Q: A tyrosine stands beside a hydrophobic patch on the target, an RNA polymerase sigma-70 factor of the Sigma-E family from Kineococcus aurantiacus. The binder is a 66-residue minibinder.

Target: MAWKGPQLMRLAQMLLRDEHQAQDVVQDVLAACVAKWSRIQALEDPSAYLNRMLVNAVSTSRRRPWRREHTADPADLPEQTLGDPAGPHAERARMLALLQRLPDKQRMAVVLRIYEDLPDAEIADLMNCSMVTVRSNVHRGLATLRRLLAEEDPHRA

Starting binder: MKKLKEFFKKNPKLRLYFFYMILKALVNPKIRKELKEIYKEVEKMDDEDIEKYMKERYEKFISEIN

Predicted starting complex, target first:
């Protein structure tokens, strides 16, 4: 169980624009896992099950009619992860900023396909859409990221 | 790639970094070539060798970004 929290949080941060929303979603998934822990541990791939719970929770949180805007200082997380400006957390922040510029479905498809390395059929099942739709969202998401990355590095052709 | 997928399940910090490398490969042919090499070489390795190899590639990539 302990090994799943940080992994779920990293995935949630890539899928959601709001850090507090990501924390809330991860907390909800972990709480549900406590009730099902022995069954989850018996699965052949507990990580896949947890990823499904997270994707479902992310989709549900986007449909909630109200949101809490009790944002602590937006710098809370960057201050907690402050290190070398060009170090690993700077690269992480840059990556998250790029992903946040994608439409929600494209971002989810790209993250599940490239970060989680899931087969298109599994992504389609998770996203409740066709494999054709998954491929389209991945293609468009990657095309947008390619354009954005080219704009950020004008010295590199 | 099955071996690399299993490695990242055990090493999630490096998974995030590798994801960023994949995104950079969209516009950088050197990184694209490095990714091809990584996929090819990992097939030849056992788990202990994969861990050492990927950590060395991470350090190299960090130095190229800086």

How do they meet?

A: The binder's second helix lies along that patch, from the target's tyrosine, Y115, toward its L149. The structures and every shift in binding come from computation, not experiment. Each mutant is compared with the reference, the best design so far, and edits always name binder residues.

Q: In the second helix, I22 rests on the target's I114, and L23 grazes its M95, L145 and L149. What does I22Q/L23I do?

A: It is predicted to boost binding and becomes the reference. Q22 keeps the target's I114, while I23 settles against its L145. The branched isoleucine may fit this hydrophobic surface better, though neither edit is tested alone.

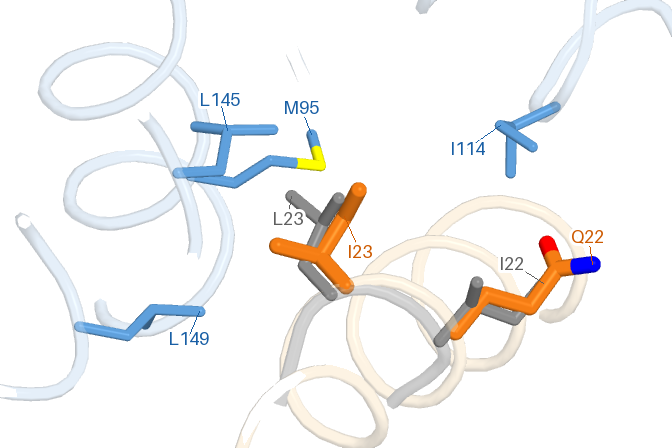
I22Q and L23I near the target's I114 and L145, with old side chains gray, new ones orange and target residues blue. In every panel, a dashed line is a polar contact in that particular model; the text counts only contacts that most of the models share.

Q: L16 lies against the target's R10, M14 and Y115. What about L16Q?

A: Predicted binding holds steady, so the reference stays. Q16 gives up the target's M14 but hydrogen-bonds to its R92, and binder F19 reaches the target's V111. The gains perhaps just offset the lost hydrophobic contact.

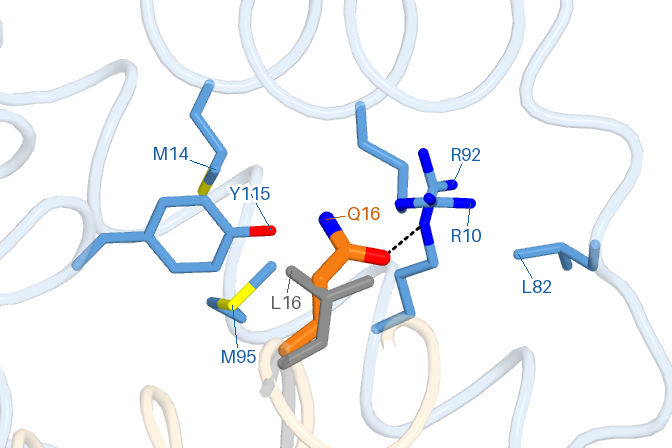
L16Q among the target's R10, M14, R92 and Y115.

Q: Take L16Q/K24F/I62H. Besides L16's contacts, K24 sits near the target's like-charged R94, and I62, in the fourth helix, touches its P88.

A: Again no change in binding is predicted, and nothing is kept. Q16 bonds to the target's R92, F24 meets its R94 and L149, and H62 hydrogen-bonds to its E91 and A86 backbone. Binder Y20 loses its own bond to that glutamate, which may cancel the gains.

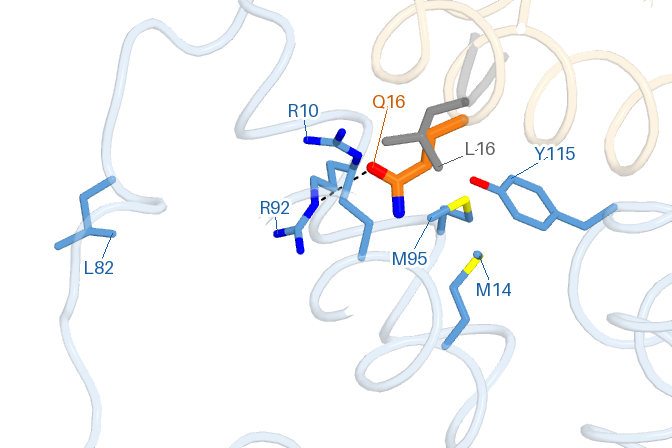
L16Q beside the target's R10, R92 and M95.

Q: K2, in the first helix, has no lasting contact with the target. And K2R?

A: The mutant is expected to bind much like the reference, which stands. R2 finds no partner either, and the charge is unchanged.

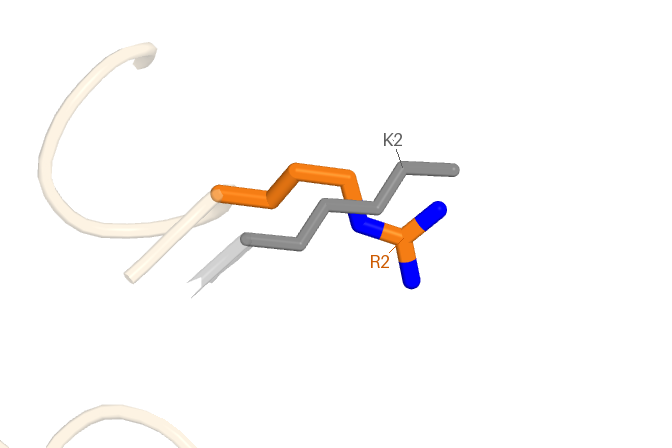
K2R, with no target residue near enough to draw.

Q: What happens with L16Q/Y17R/I62H? L16 and I62 sit as before, and Y17 makes no stable contact.

A: This combination is predicted to boost binding, and all three edits enter the reference. R17 lies on the target's P88 and forms a salt bridge with its E91. H62 also bonds to that glutamate as Y20's bond is lost, and Q16 bonds to the target's R92. Since the other two edits appeared in a neutral mutant, the new charge pair is the likeliest cause, although Y17R is never isolated.

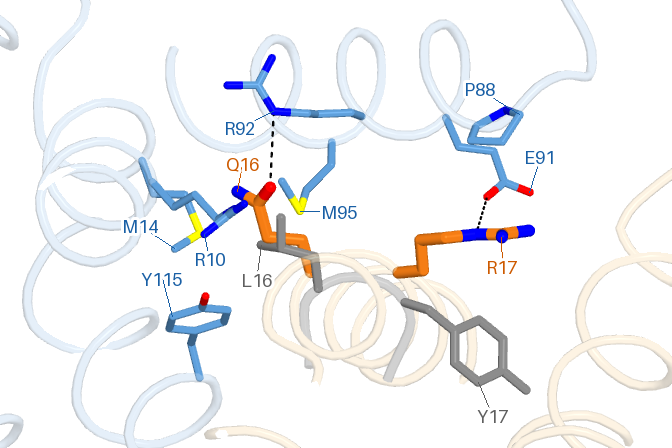
L16Q and Y17R with the target's R10, P88, E91 and R92.

Q: K5 touches the target's D117, and L26 nestles against its L142 and L145. How does K5H/L26A fare?

A: It is predicted to diminish binding sharply and is dropped. H5 has no steady partner, and A26 reaches only the target's L142. Alanine probably leaves the leucine patch poorly covered, though the K5 edit could contribute.

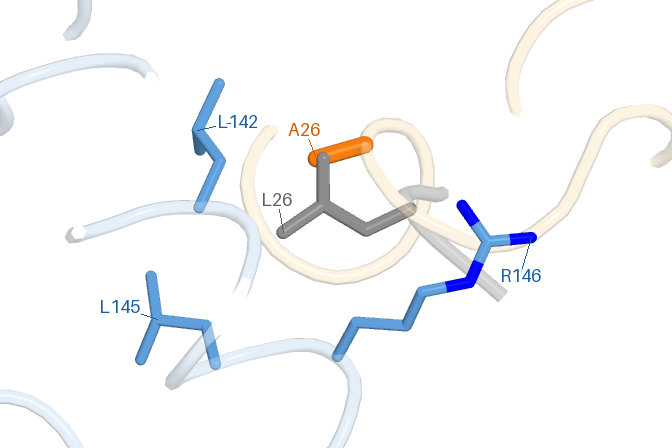
L26A facing the target's L142, L145 and R146.

Q: R15 leans on the target's Y115 and hydrogen-bonds to the backbone of its I114 and Y115. Suppose L26 leaves its leucine partners too, in R15S/L26A?

A: That pair is predicted to diminish binding greatly. No reliable bound arrangement emerges, so new contacts cannot be described. Serine is presumably too short for arginine's backbone bonds, but L26A may account for much of the loss.

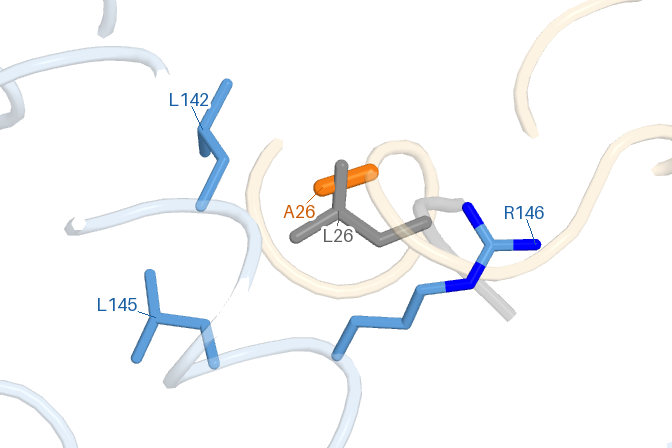
L26A with the target's L142, L145 and R146.

Q: K9 forms a salt bridge with the target's D45, and L26 still meets its L142 and L145. What of K9R/L26M?

A: Binding is predicted to stay about level, leaving the reference in place. R9 loses the bridge, while M26 keeps both target leucines and adds the target's R146. A long hydrophobic side chain seems able to stand in for leucine.

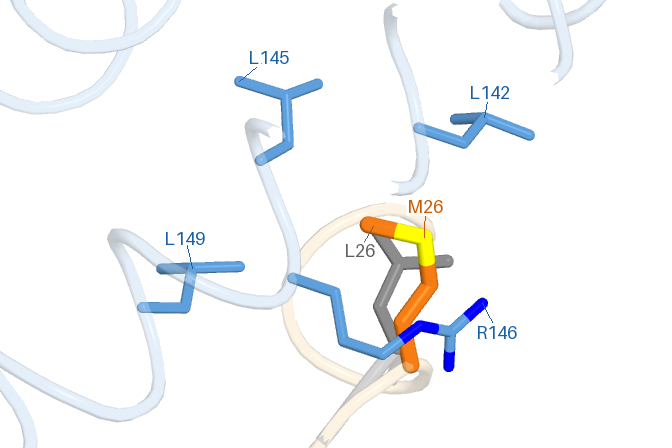
L26M against the target's L142, L145, R146 and L149.

Q: Does K5M alter anything, given K5's contact with the target's D117?

A: Predicted binding is essentially unchanged, and K5 stays. M5 still touches the target's D117, suggesting that the positive charge adds little.

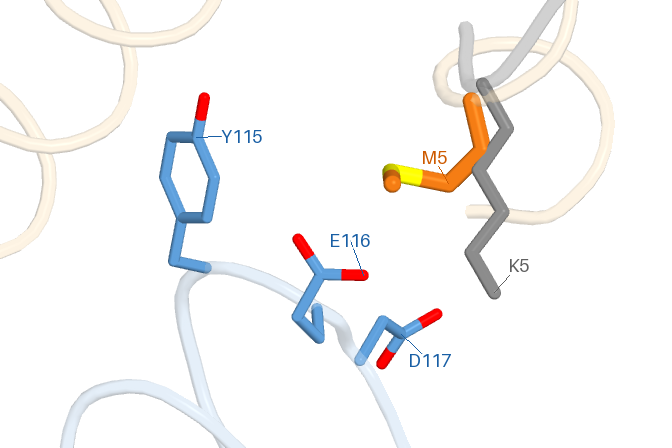
K5M near the target's Y115, E116 and D117.

Q: Y20 covers the target's E91 and M95. What follows from Y20T?

A: This single edit is predicted to diminish binding steeply. T20 retains only the target's E91. Binder Q16 also slips off the target's Y115, and F19 off its V111. The large ring apparently both covers the methionine and helps seat the helix.

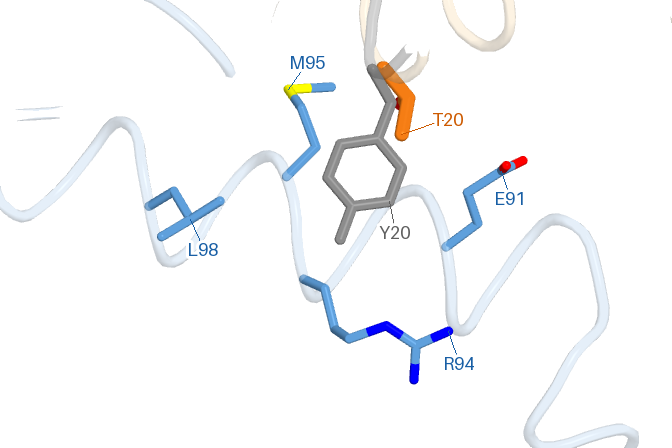
Y20T beside the target's E91, R94, M95 and L98.

Q: P12 touches the target's R10, and F19 is surrounded by its M14, M95, L99, V111, I114 and Y115. And P12V/F19Y?

A: The mutant is predicted to diminish binding severely, with no dependable placement on the target. Tyrosine would plausibly push a hydroxyl into a hydrophobic pocket, but replacing the proline could also disturb the start of the helix.

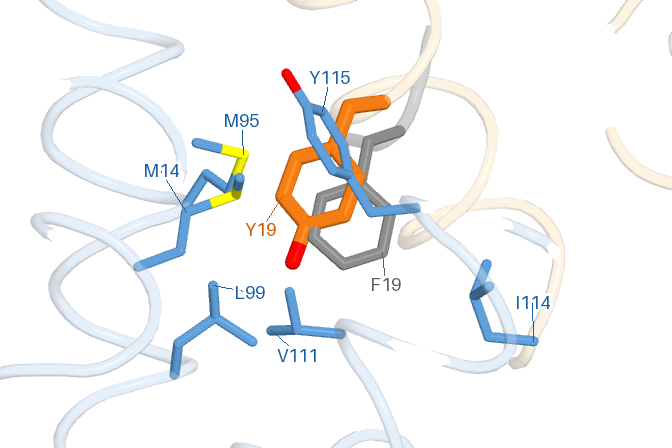
F19Y overlaid on the reference pose, amid the target's M14, M95, L99, V111, I114 and Y115.

Q: Consider K9H/P12D/V27Y. K9 pairs with the target's D45, P12 meets its R10, and V27 lies on its R146 and L149.

A: Together they are predicted to diminish binding, so they are discarded. D12 gains a salt bridge to the target's R10 and Y27 a hydrogen bond to its D153, while H9 has no partner. However, binder R15 loses its bond to the target's I114, and R17 its bridge to the target's E91. The new polar contacts may not repay those losses.

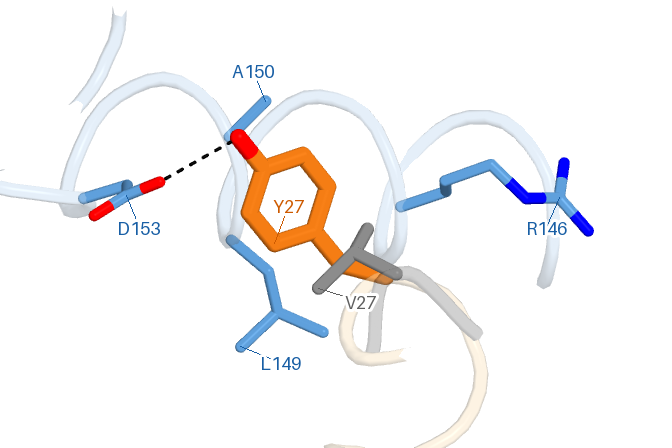
V27Y near the target's R146, L149, A150 and D153.

Q: What if K9L alone replaces the lysine that pairs with the target's D45?

A: No real shift in binding is predicted, and the reference remains. L9 merely brushes the target's Q7, so that salt bridge looks dispensable.

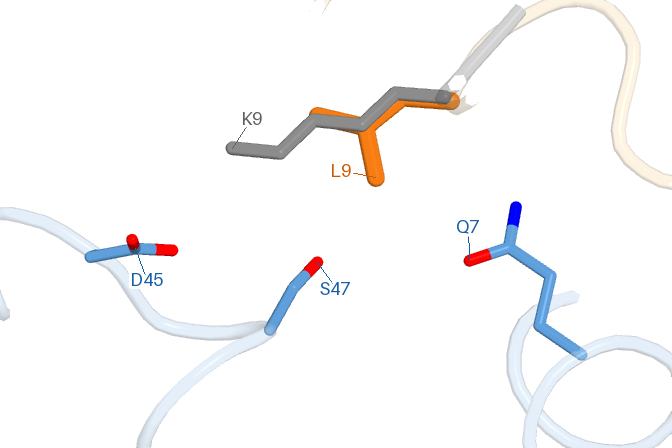
K9L with the target's Q7, D45 and S47.

Q: M1 skims the target's D117, P12 meets its R10, and L26 its L142 and L145. What does M1A/P12A/L26S give?

A: It is predicted to diminish binding by a wide margin. A1 has no stable contact, A12 hardly any, and S26 holds only a backbone hydrogen bond to the target's R146. Binder R17's bridge goes too. Every mutant with a small residue at 26 fares badly, which implicates lost hydrophobic bulk, though each carries other edits.

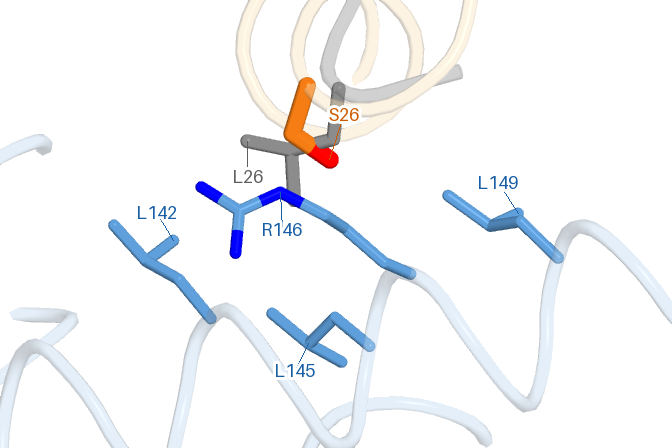
L26S opposite the target's L142, L145, R146 and L149.

Q: R15 bonds to the target's I114 and Y115 backbone, Y20 covers its E91 and M95, and H62 bonds to its E91. How about R15K/Y20Q/H62N?

A: These edits are predicted to diminish binding heavily. K15 trades the backbone bonds for a salt bridge with the target's E116, Q20 keeps tyrosine's partners, and N62 loses contact. Binder R17's bridge also breaks. Losing the ring at 20 may matter, as with threonine, but the blame cannot be divided.

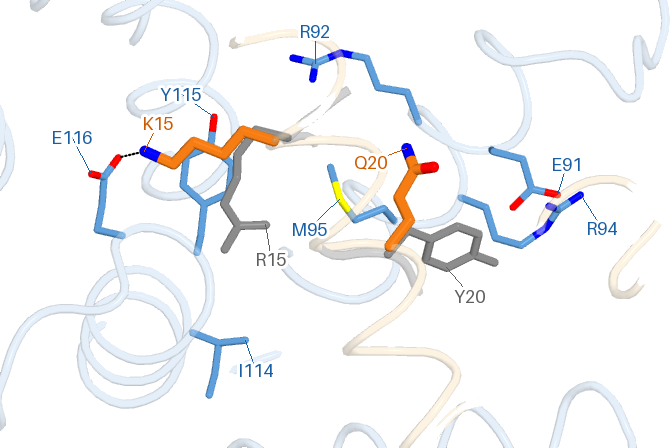
R15K and Y20Q near the target's E91, M95, I114, Y115 and E116.

Q: M21, in the second helix, has no consistent target contact. What does M21Y do?

A: The edit is predicted to boost binding and joins the reference. Y21 rests against the target's E91 and hydrogen-bonds to it. Tyrosine probably supplies both the reach and the donor that methionine lacks.

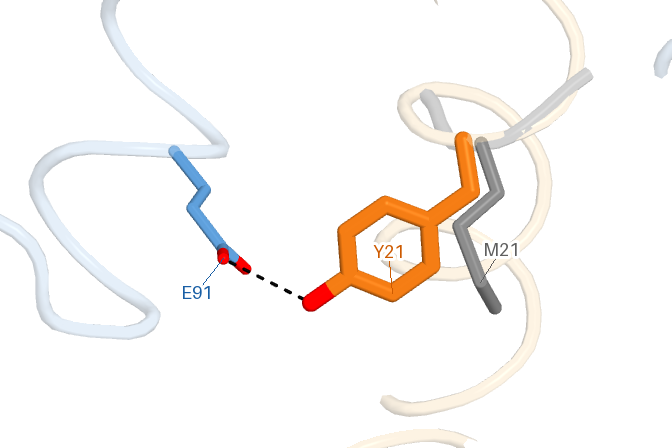
M21Y next to the target's E91.

Q: Which design comes out best?

A: That one, carrying L16Q/Y17R/M21Y/I22Q/L23I/I62H. It is predicted to bind far better than the start, with a confidently modelled interface.

Final binder: MKKLKEFFKKNPKLRQRFFYYQIKALVNPKIRKELKEIYKEVEKMDDEDIEKYMKERYEKFHSEIN

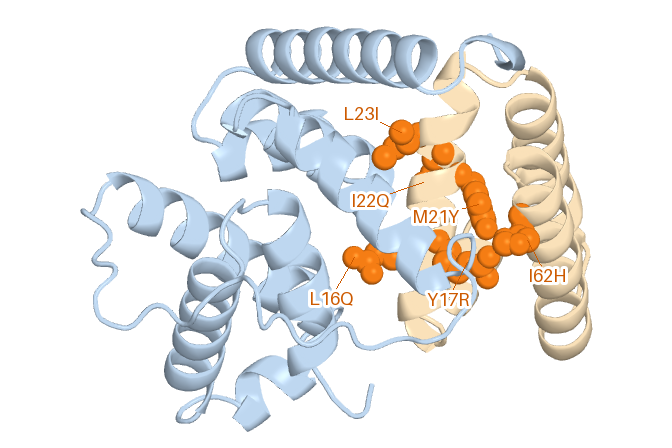
The final complex, with the target pale blue, the binder pale orange and side chains that differ from the start as orange spheres.

Q: What does this target want from a binder?

A: The predictions favor a helix with a hydrophobic core and polar flanks. Binder F19 fills the pocket beside the target's M95 and Y115, and Y20's ring covers that methionine. I23 and a sizeable hydrophobic residue at 26, leucine or methionine, meet the patch around the target's L145. On the flanks, R15 bonds to the target's I114 and Y115 backbone, while R17 and Y21 offer its E91 a positive charge and a hydrogen-bond donor.

The first-helix lysines at 2, 5 and 9 tolerate some substitution. The predictions argue against shrinking Y20 and, with less certainty because the edits come in groups, against small residues at 26, a hydroxyl at 19, or replacing P12 or R15. Extra polar contacts seem unhelpful when they come at the cost of established ones.